Side-chain swaps in a minibinder against a DUF1905 protein

The target was a DUF1905 domain-containing protein from Flavobacteriales. Its site was mostly helical, with adjoining strands and loops, and mixed leucines and phenylalanines with many lysines and arginines.

Target sequence: MLFQAEILSFGENNLGYGPYFVIPTDLVEAHLKTTTTKRVKCTLNNSLTIDRAISLKDTMYYILINQPILKTLGVSFGDTIEVQLIADASKYGVEITDEMTEVLYQDPEGSTLFHKLTPGKQRTLILLINKIKSTQLRIEKSFVILEHLKKQNGKLDFEQLNEDFKKARSTTKF

Starting binder, 65 residues in three helices: QTFEEYLKNFLKKFEGQSIIDLAEELFDFLYSFLSDLMEEEGEEVNVQEILEFIRLVTLENLKDI

Modelled complex:
């Protein structure tokens, strides 16, 4: 679907937090007749493509964006942007690194536990690994995640996972 | 205005107190992880980059956590 949208702010308009835009309700309803997912690839001003979910508050459909996106587009709150939305039927709704894919393949027990997590938890963990520049660290931290899930009986505990990362760092030198 | 204050205000409009507590826990986790990662990769800690990443992950994924 293709439309124009104004960049809005939740709350204080001059602070630069919470940029979002509204999607016309009829366009969302038409979109959802052809797909069951609210995950979309969102192309802004025909220049930047991002992965997002269509969110609902009361009767308002919207997409969250952020300040780095505004900076990249060269736009501000109150400006109008062109938006194209395409359904995102990809497995996670975000790109996954080859390193994490291979770790999930090599550890079937850990992979089963990872895929039982909520989609948001899966995406969060994938995005963490995506942030890592070192191939070696992507592999190592992917294994730490899966061992954490096994140790925690399939539960993601952020405080303990942070401790697990710290322990692995102190026992593996580079 | 801090990212934590922004997140609390946003969540008051959409979600309940339990999601605010989860967002604070996620913030602490992500900040610690990224700070440690930058050191492991031989980089100076870049607070602005950390906060921008936390904002994206938290706001995009919070409803599915």
């Amino acid at each position: 679907m293709l439309f124009q949208a104004e960049i809005l702010s939740f709350g204080e308009n001059n602070l630069g937090y919470g940029p979002y835009f509204v999607i016309p309700t009829d366009l969302v309803e038409a979109h959802l007749k052809t797909t069951t997912t609210k995950r979309v690839k969102c192309t802004l001003n025909n220049s930047l493509t991002i992965d997002r979910a269509i969110s609902l508050k009361d009767t308002m459909y919207y997409i969250l964006i952020n300040q780095p996106i505004l900076k990249t587009l060269g736009v501000s709150f109150g400006d109008t942007i062109e938006v194209q939305l395409i359904a995102d039927a990809s497995k996670y709704g975000v790109e996954i690194t080859d390193e994490m894919t291979e770790v999930l393949y090599q550890d079937p027990e850990g992979s089963t536990l990872f895929h039982k997590l909520t989609p948001g938890k899966q995406r969060t963990l994938i995005l963490l690994i995506n942030k890592i520049k070192s191939t070696q660290l992507r592999i190592e931290k992917s294994f730490v995640i899966l061992e954490h899930l096994k140790k925690q009986n399939g539960k993601l505990d952020f405080e303990q996972l942070n401790e697990d990362f710290k322990k692995a760092r102190s026992t593996t030198k580079f | 205005q801090t990212f934590e204050e922004y997140l609390k205000n946003f969540l008051k409009k959409f979600e309940g107190q339990s999601i605010i507590d989860l967002a604070e826990e996620l913030f602490d986790f992500l900040y610690s992880f990224l700070s440690d990662l930058m050191e492991e990769e031989g980089e100076e800690v870049n607070v602005q980059e950390i906060l921008e990443f936390i904002r994206l992950v938290t706001l995009e994924n919070l409803k599915d956590i």

Nothing was measured at the bench, and all structures and outcomes here were computed predictions. Each candidate was made from, and compared with, the best design up to that point, called the template. Swaps always refer to binder positions.

The first candidate, Leu34Ala + Leu59Ile + Ile65Phe, came out far ahead in the prediction. At the binder's tail, Phe65 kept isoleucine's contacts with target Gly120 and Lys121, reached target Phe158, and gained a backbone hydrogen bond to target Thr118. In helix 3, Ile59 settled against target Leu64, which leucine had only grazed, while Ala34 in helix 2 gave up target Lys131. The new aromatic contact may have helped, but no swap was tested alone. This candidate became the template.

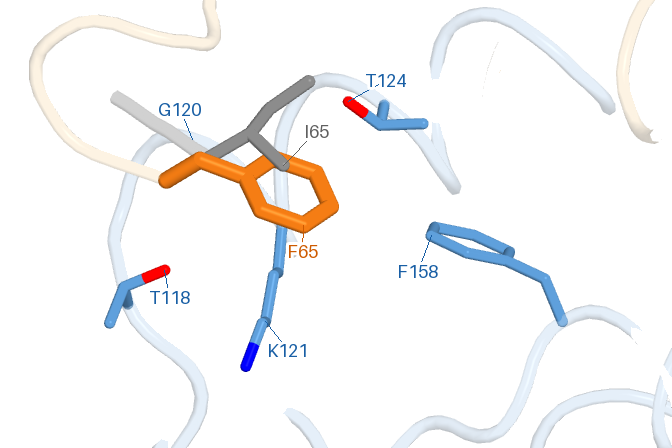
Ile65Phe near target Thr118, Gly120, Lys121 and Phe158, with the old side chain gray, the new one orange and target residues blue. Each close-up shows one of several predicted models, with close polar atoms joined by dashes; a bond that most other predictions lack is treated as absent in the text.

Arg55Asn + Asp64Tyr + Phe65Gln was expected to be a weaker binder and was set aside. Tyr64 lay against target Arg123 but lacked aspartate's salt bridge to it and the backbone hydrogen bonds to target Thr118 and Gly120. Neither Asn55 nor Gln65 found a lasting partner, and the binder shifted on the target, perhaps because its tail had lost its anchors.

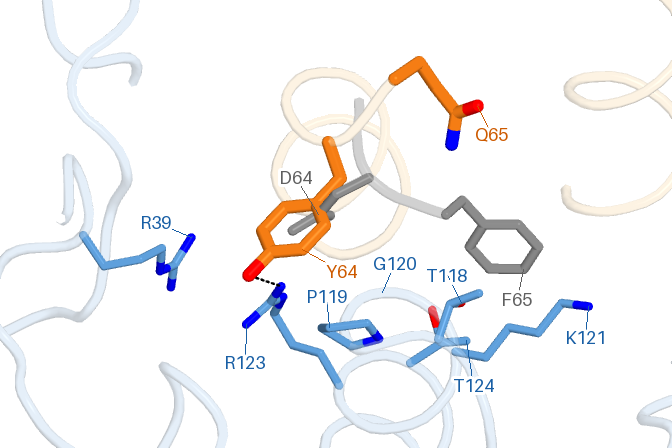
Asp64Tyr + Phe65Gln beside target Thr118, Gly120, Lys121 and Arg123.

With Glu25Met + Asp28Lys, both in helix 2, predicted affinity increased. Met25 rested on target Phe158, as glutamate had, and position 28 made no consistent contact before or after, so the contacts alone did not explain the gain. Methionine may suit an aromatic neighbor better, and Glu25 had sat near the like-charged target Asp157 in the starting design. Both swaps entered the template.

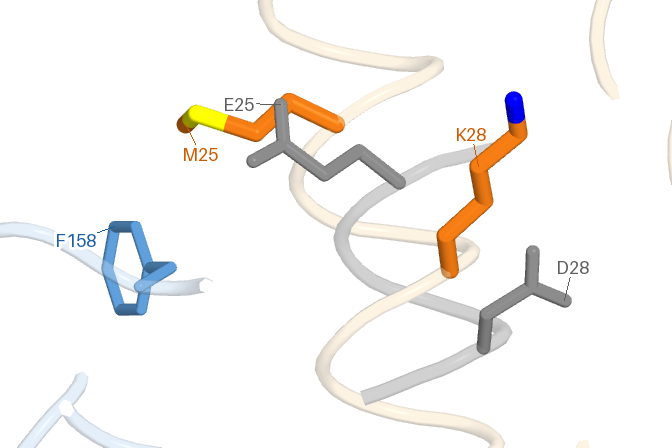
Glu25Met + Asp28Lys with target Phe158.

Phe53Tyr, in helix 3, was predicted to be harmless but no improvement. Phenylalanine had lain against target Leu127, Leu128 and Lys131. Tyrosine kept the lysine contact and traded the leucine packing for a hydrogen bond to the backbone of target Leu127. The exchange appeared roughly even, and the template kept Phe53.

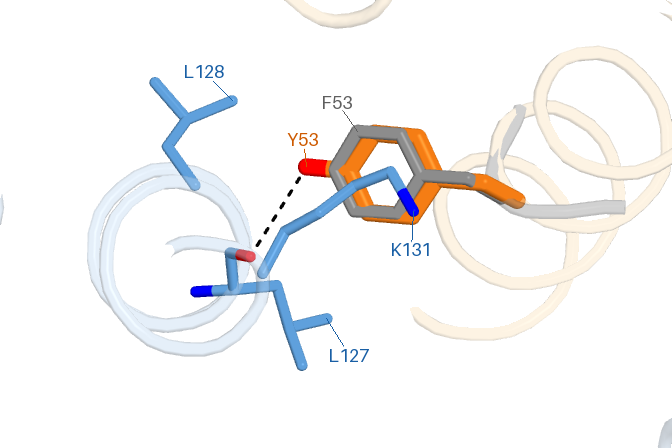
Phe53Tyr among target Leu127, Leu128 and Lys131.

The predicted effect of Ile59Met was positive. Both side chains reached from helix 3 to Leu64 on a target strand, and a few contacts elsewhere disappeared, so no new partner accounted for the result. Unbranched, flexible methionine may have fitted that surface more comfortably, and it generally suits a helix better than isoleucine does. Met59 was carried forward in the new template.

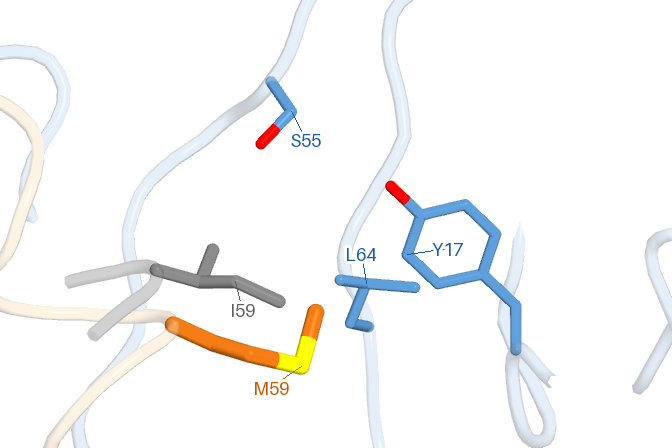
Ile59Met near target Tyr17, Ser55 and Leu64.

Asn61His + Phe65Trp came out behind in the prediction and was dropped. His61, in helix 3, touched more of the target, including its Phe158, but lost asparagine's hydrogen bond to target Arg123. Trp65 retained only target Lys121, and binder Asp64 lost its backbone hydrogen bonds. Two larger side chains may have crowded the tail out of position.

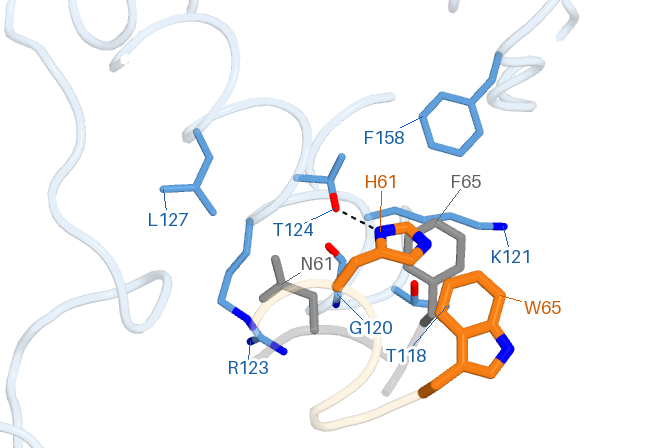
Asn61His + Phe65Trp with target Gly120, Lys121, Arg123, Thr124 and Phe158.

Predicted affinity decreased sharply with Met38Glu + Glu41Leu, leaving the template unchanged. In helix 2, Glu41 had hydrogen-bonded to the backbone of target Lys133 and Ser134, which a leucine side chain cannot do, although Leu41 still touched target Ser134 and Leu137. Glu38 lost methionine's faint contact with target Lys131. Either swap, or both, could have been responsible.

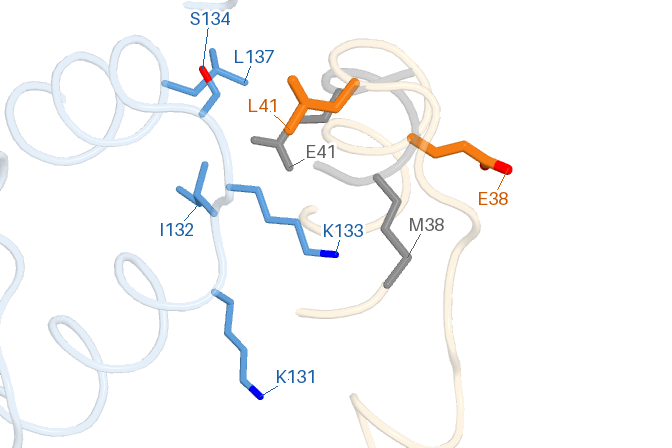
Met38Glu + Glu41Leu near target Lys131, Lys133, Ser134 and Leu137.

Ser32Asn was predicted to be harmful and was not kept. The serine, in helix 2, had formed a hydrogen bond with target Asn162, whereas asparagine only brushed that residue. Both side chains are polar, so the likely difficulty was geometry, since a hydrogen bond needs a suitable distance and angle.

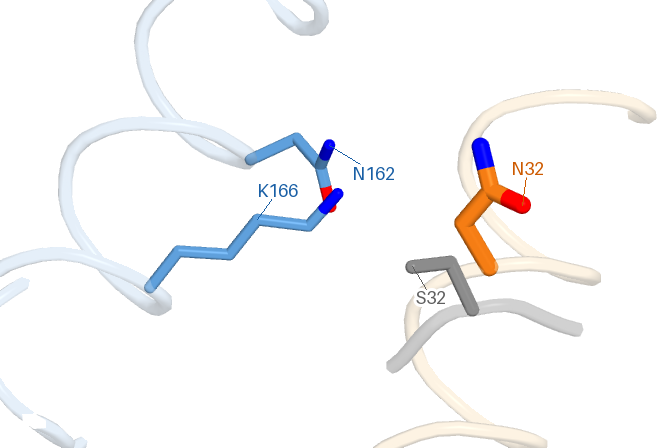
Ser32Asn beside target Asn162 and Lys166.

Glu41Leu + Arg55Leu + Asn61Gln was expected to be a much weaker binder and was discarded. Leu41 again lacked glutamate's bonds to the target backbone. Gln61 kept the hydrogen bond to target Thr124 but not to target Arg123, and binder Asp64 lost its backbone bonds. Position 55 moved from target Asn66 to target Tyr17. Loosening two separate polar anchors plausibly explained the size of the drop.

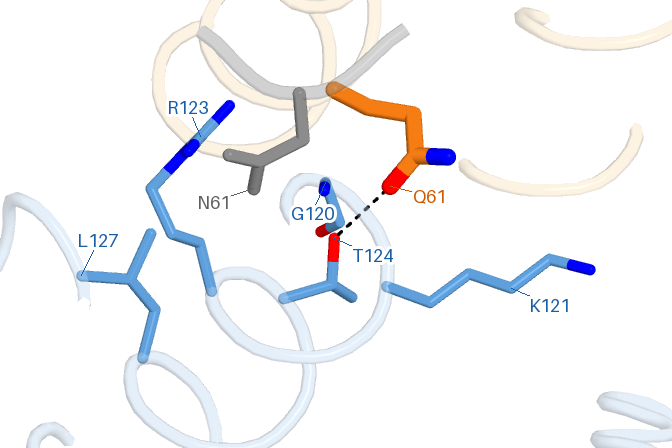
Asn61Gln among target Gly120, Arg123 and Thr124.

For Glu43Phe, in the loop after helix 2, the predicted effect was negative, and glutamate stayed. A salt bridge to target Lys133 gave way to simple packing against the same lysine. A ring can lie along a lysine's carbon chain, but here that seemed a poor substitute for an opposite charge.

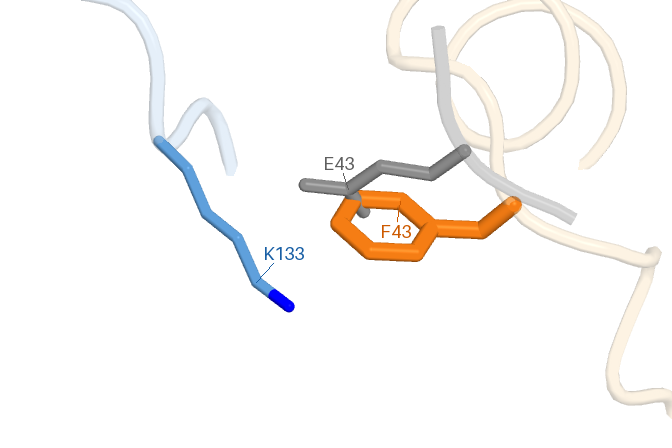
Glu43Phe with target Lys133.

Lys13Pro + Met25Glu + Phe33Met fell behind the template in the prediction and went no further. In helix 2, Met33 kept target Leu128 and Phe165 and added target Asn162, but lost the ring's contacts with target Ile132 and Lys141. Glu25 put a charge back against target Phe158. Pro13 touched target Leu15 instead of target Tyr17 and may have strained helix 1. The separate costs could not be untangled.

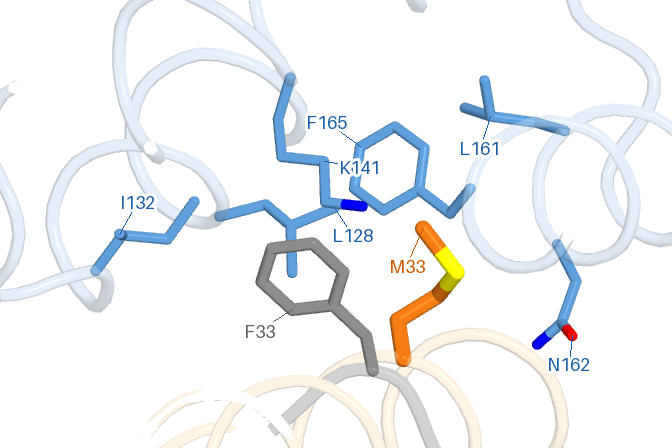
Phe33Met among target Leu128, Ile132, Lys141 and Phe165.

Leu26Arg + Asn61Thr lowered predicted affinity, so the template stood. Arg26 in helix 2 still met target Phe158, but brought a charge to a nonpolar contact, and binder Met25 lost its hold on that ring. Thr61 bonded to target Thr124 while missing target Gly120 and Arg123. Like histidine and glutamine, threonine reproduced only part of asparagine's hydrogen bonding.

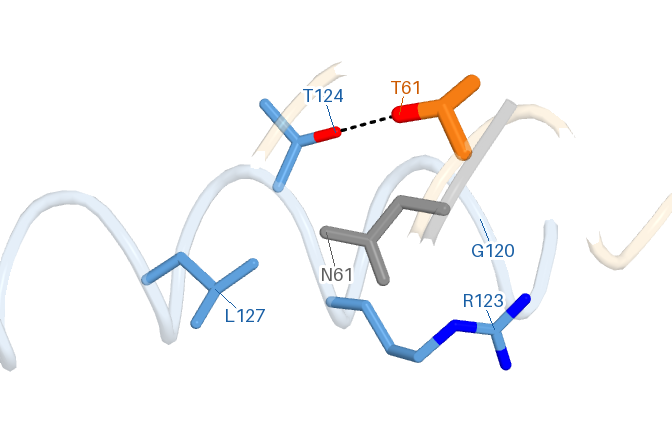
Asn61Thr near target Gly120, Arg123 and Thr124.

Leu26Ala + Glu39Trp + Phe65Ile was predicted to be very harmful and was rejected. The binder could not be placed reliably on the target, so its new contacts were unknown. In the template, Leu26 and Phe65 both leaned on target Phe158, while Glu39 hardly reached target Arg169. Shrinking two partners of the same ring was one possible cause, and the bulky tryptophan another.

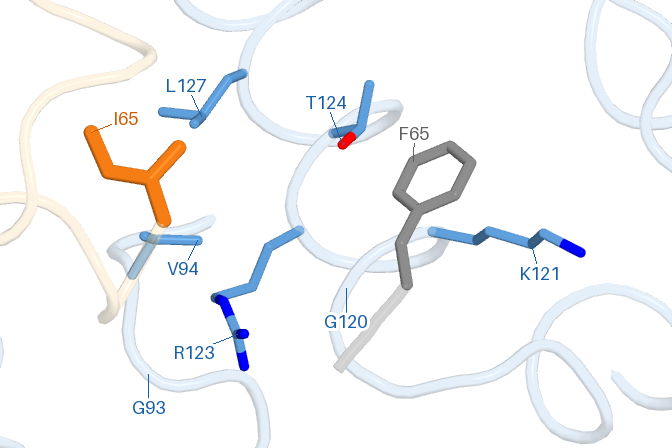
Phe65Ile, with the candidate laid onto the template's pose, near target Gly120, Lys121 and Arg123.

Asp36Ala + Glu60Asp left predicted affinity about the same and was not adopted. Asp36 in helix 2 had only skimmed target Lys166 and Arg169, so alanine apparently had little to lose. In helix 3, the shorter Asp60 preserved both the salt bridge to target Arg39 and the hydrogen bond to the backbone of target Ala53.

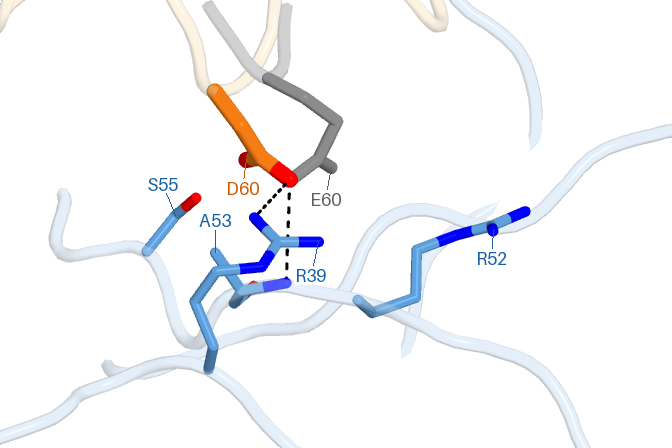
Glu60Asp beside target Arg39, Arg52 and Ala53.

Met38Arg came out far behind in the prediction, and methionine was retained. Met38 had made only glancing contact with target Lys131 and arginine found no stable partner, which by itself explained little. Elsewhere, however, binder Leu37, Phe53 and Val57 lost contact with target Lys131, Leu128 and Thr124, respectively. Methionine may have supported the arrangement of the binder's helices, an inference that also fitted the earlier candidate carrying a charged Glu38.

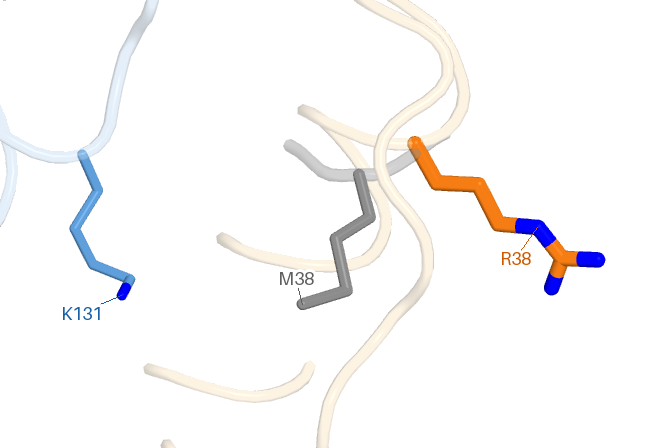
Met38Arg with target Lys131.

The predicted effect of Asp64Asn was strongly negative, and the swap was left out. Aspartate had tied the tail down through a salt bridge to target Arg123, packing against target Pro119, and backbone hydrogen bonds to target Thr118 and Gly120. Asparagine, similar in size but neutral, held none of these. The charge therefore seemed to secure the backbone contacts as well.

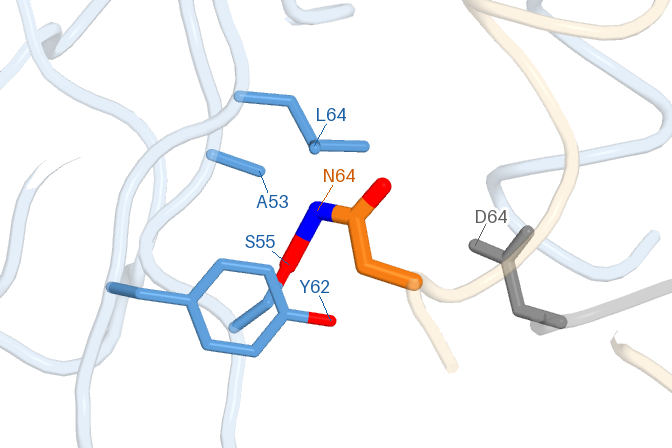
Asp64Asn, with the old binder laid onto the new pose, near target Ala53, Ser55, Tyr62 and Leu64.

Leu37Ile + Arg55Met was expected to bind more weakly and did not replace the template. Ile37 in helix 2 kept target Ile132 but exchanged target Lys131 for target Lys141, perhaps because isoleucine branches closer to the backbone. Met55 lost arginine's contact with target Asn66 and scarcely met target Gly16. Neither swap could be singled out.

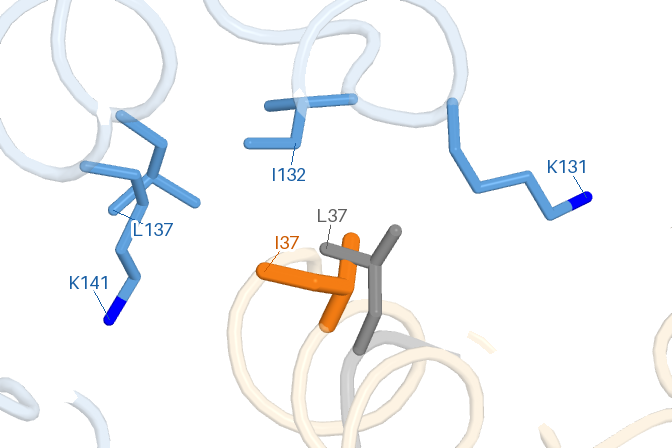
Leu37Ile among target Lys131, Ile132 and Lys141.

With Phe29Gln + Glu43Gln, predicted affinity decreased greatly, and neither swap was kept. From helix 2, Phe29 had spanned target Leu128, Phe158, Leu161 and Asn162. Glutamine hydrogen-bonded to that asparagine but abandoned both leucines, and binder Ser32 lost its own bond there. Gln43 touched target Lys133 without a salt bridge. The new polar contacts apparently could not repay the lost nonpolar packing and charge pairing.

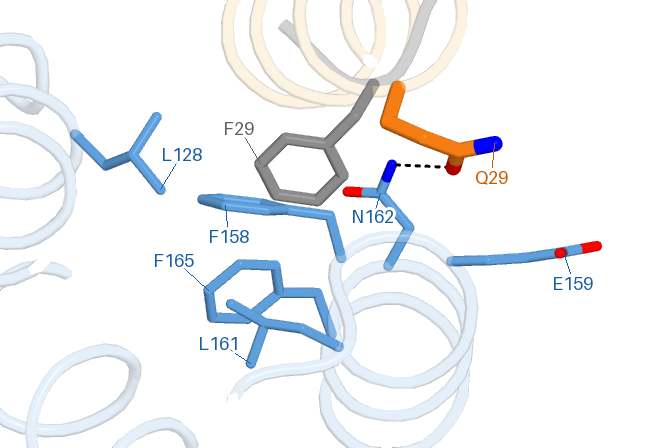
Phe29Gln near target Leu128, Phe158, Leu161 and Asn162.

Glu39Trp + Val57Tyr was predicted to be highly harmful and was passed over. No trustworthy arrangement of the complex emerged. Val57 in helix 3 had nestled against target Thr124 and Leu127, where tyrosine may have been too large. Yet Glu39Trp appeared in both candidates that could not be placed, so it remained a suspect too.

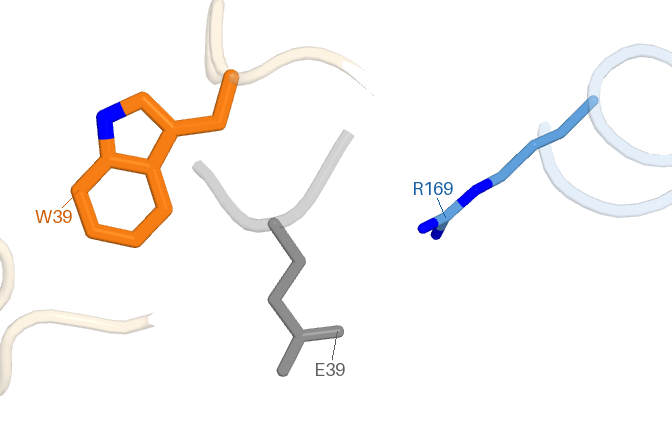
Glu39Trp, with the candidate laid onto the template's pose, beside target Arg169.

The best design overall was the template established by Ile59Met. It differed from the start by Glu25Met + Asp28Lys + Leu34Ala + Leu59Met + Ile65Phe, had a confidently modelled interface, and was expected to be a much stronger binder.

Final sequence: QTFEEYLKNFLKKFEGQSIIDLAEMLFKFLYSFASDLMEEEGEEVNVQEILEFIRLVTMENLKDF

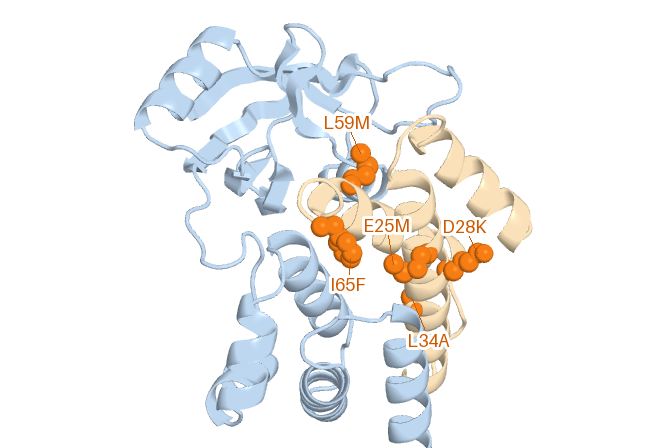
The whole final complex, with the target pale blue, the binder pale orange and side chains that differ from the start as orange spheres.

Taken together, the predictions favored a nonpolar center held by polar anchors. Binder Phe29, Phe33, Leu37, Phe53 and Val57 covered the surface around target Leu127, Leu128 and Ile132, while binder Met25, Leu26 and Phe65 gathered around target Phe158. Methionine was preferred to isoleucine at binder position 59. Around this center, the favored design placed acids at binder positions 41, 43, 60 and 64, facing the target's Lys133 loop, Arg39 and Arg123, with the clearest evidence for Asp64. Short polar side chains, binder Ser32 and Asn61, supplied hydrogen bonds that their replacements did not fully reproduce.

The predictions tolerated tyrosine at binder position 53, and alanine at 36 together with aspartate at 60. They disfavored neutralizing Asp64, putting a ring in place of Glu43, lengthening Ser32 and placing a charge at position 38, even though Met38 hardly met the target. Less certainly, because the swaps came in combination, they also argued against leucine at 41, polar or charged residues in the nonpolar center, large rings at 39 or 57, and replacing Asn61 or Phe65.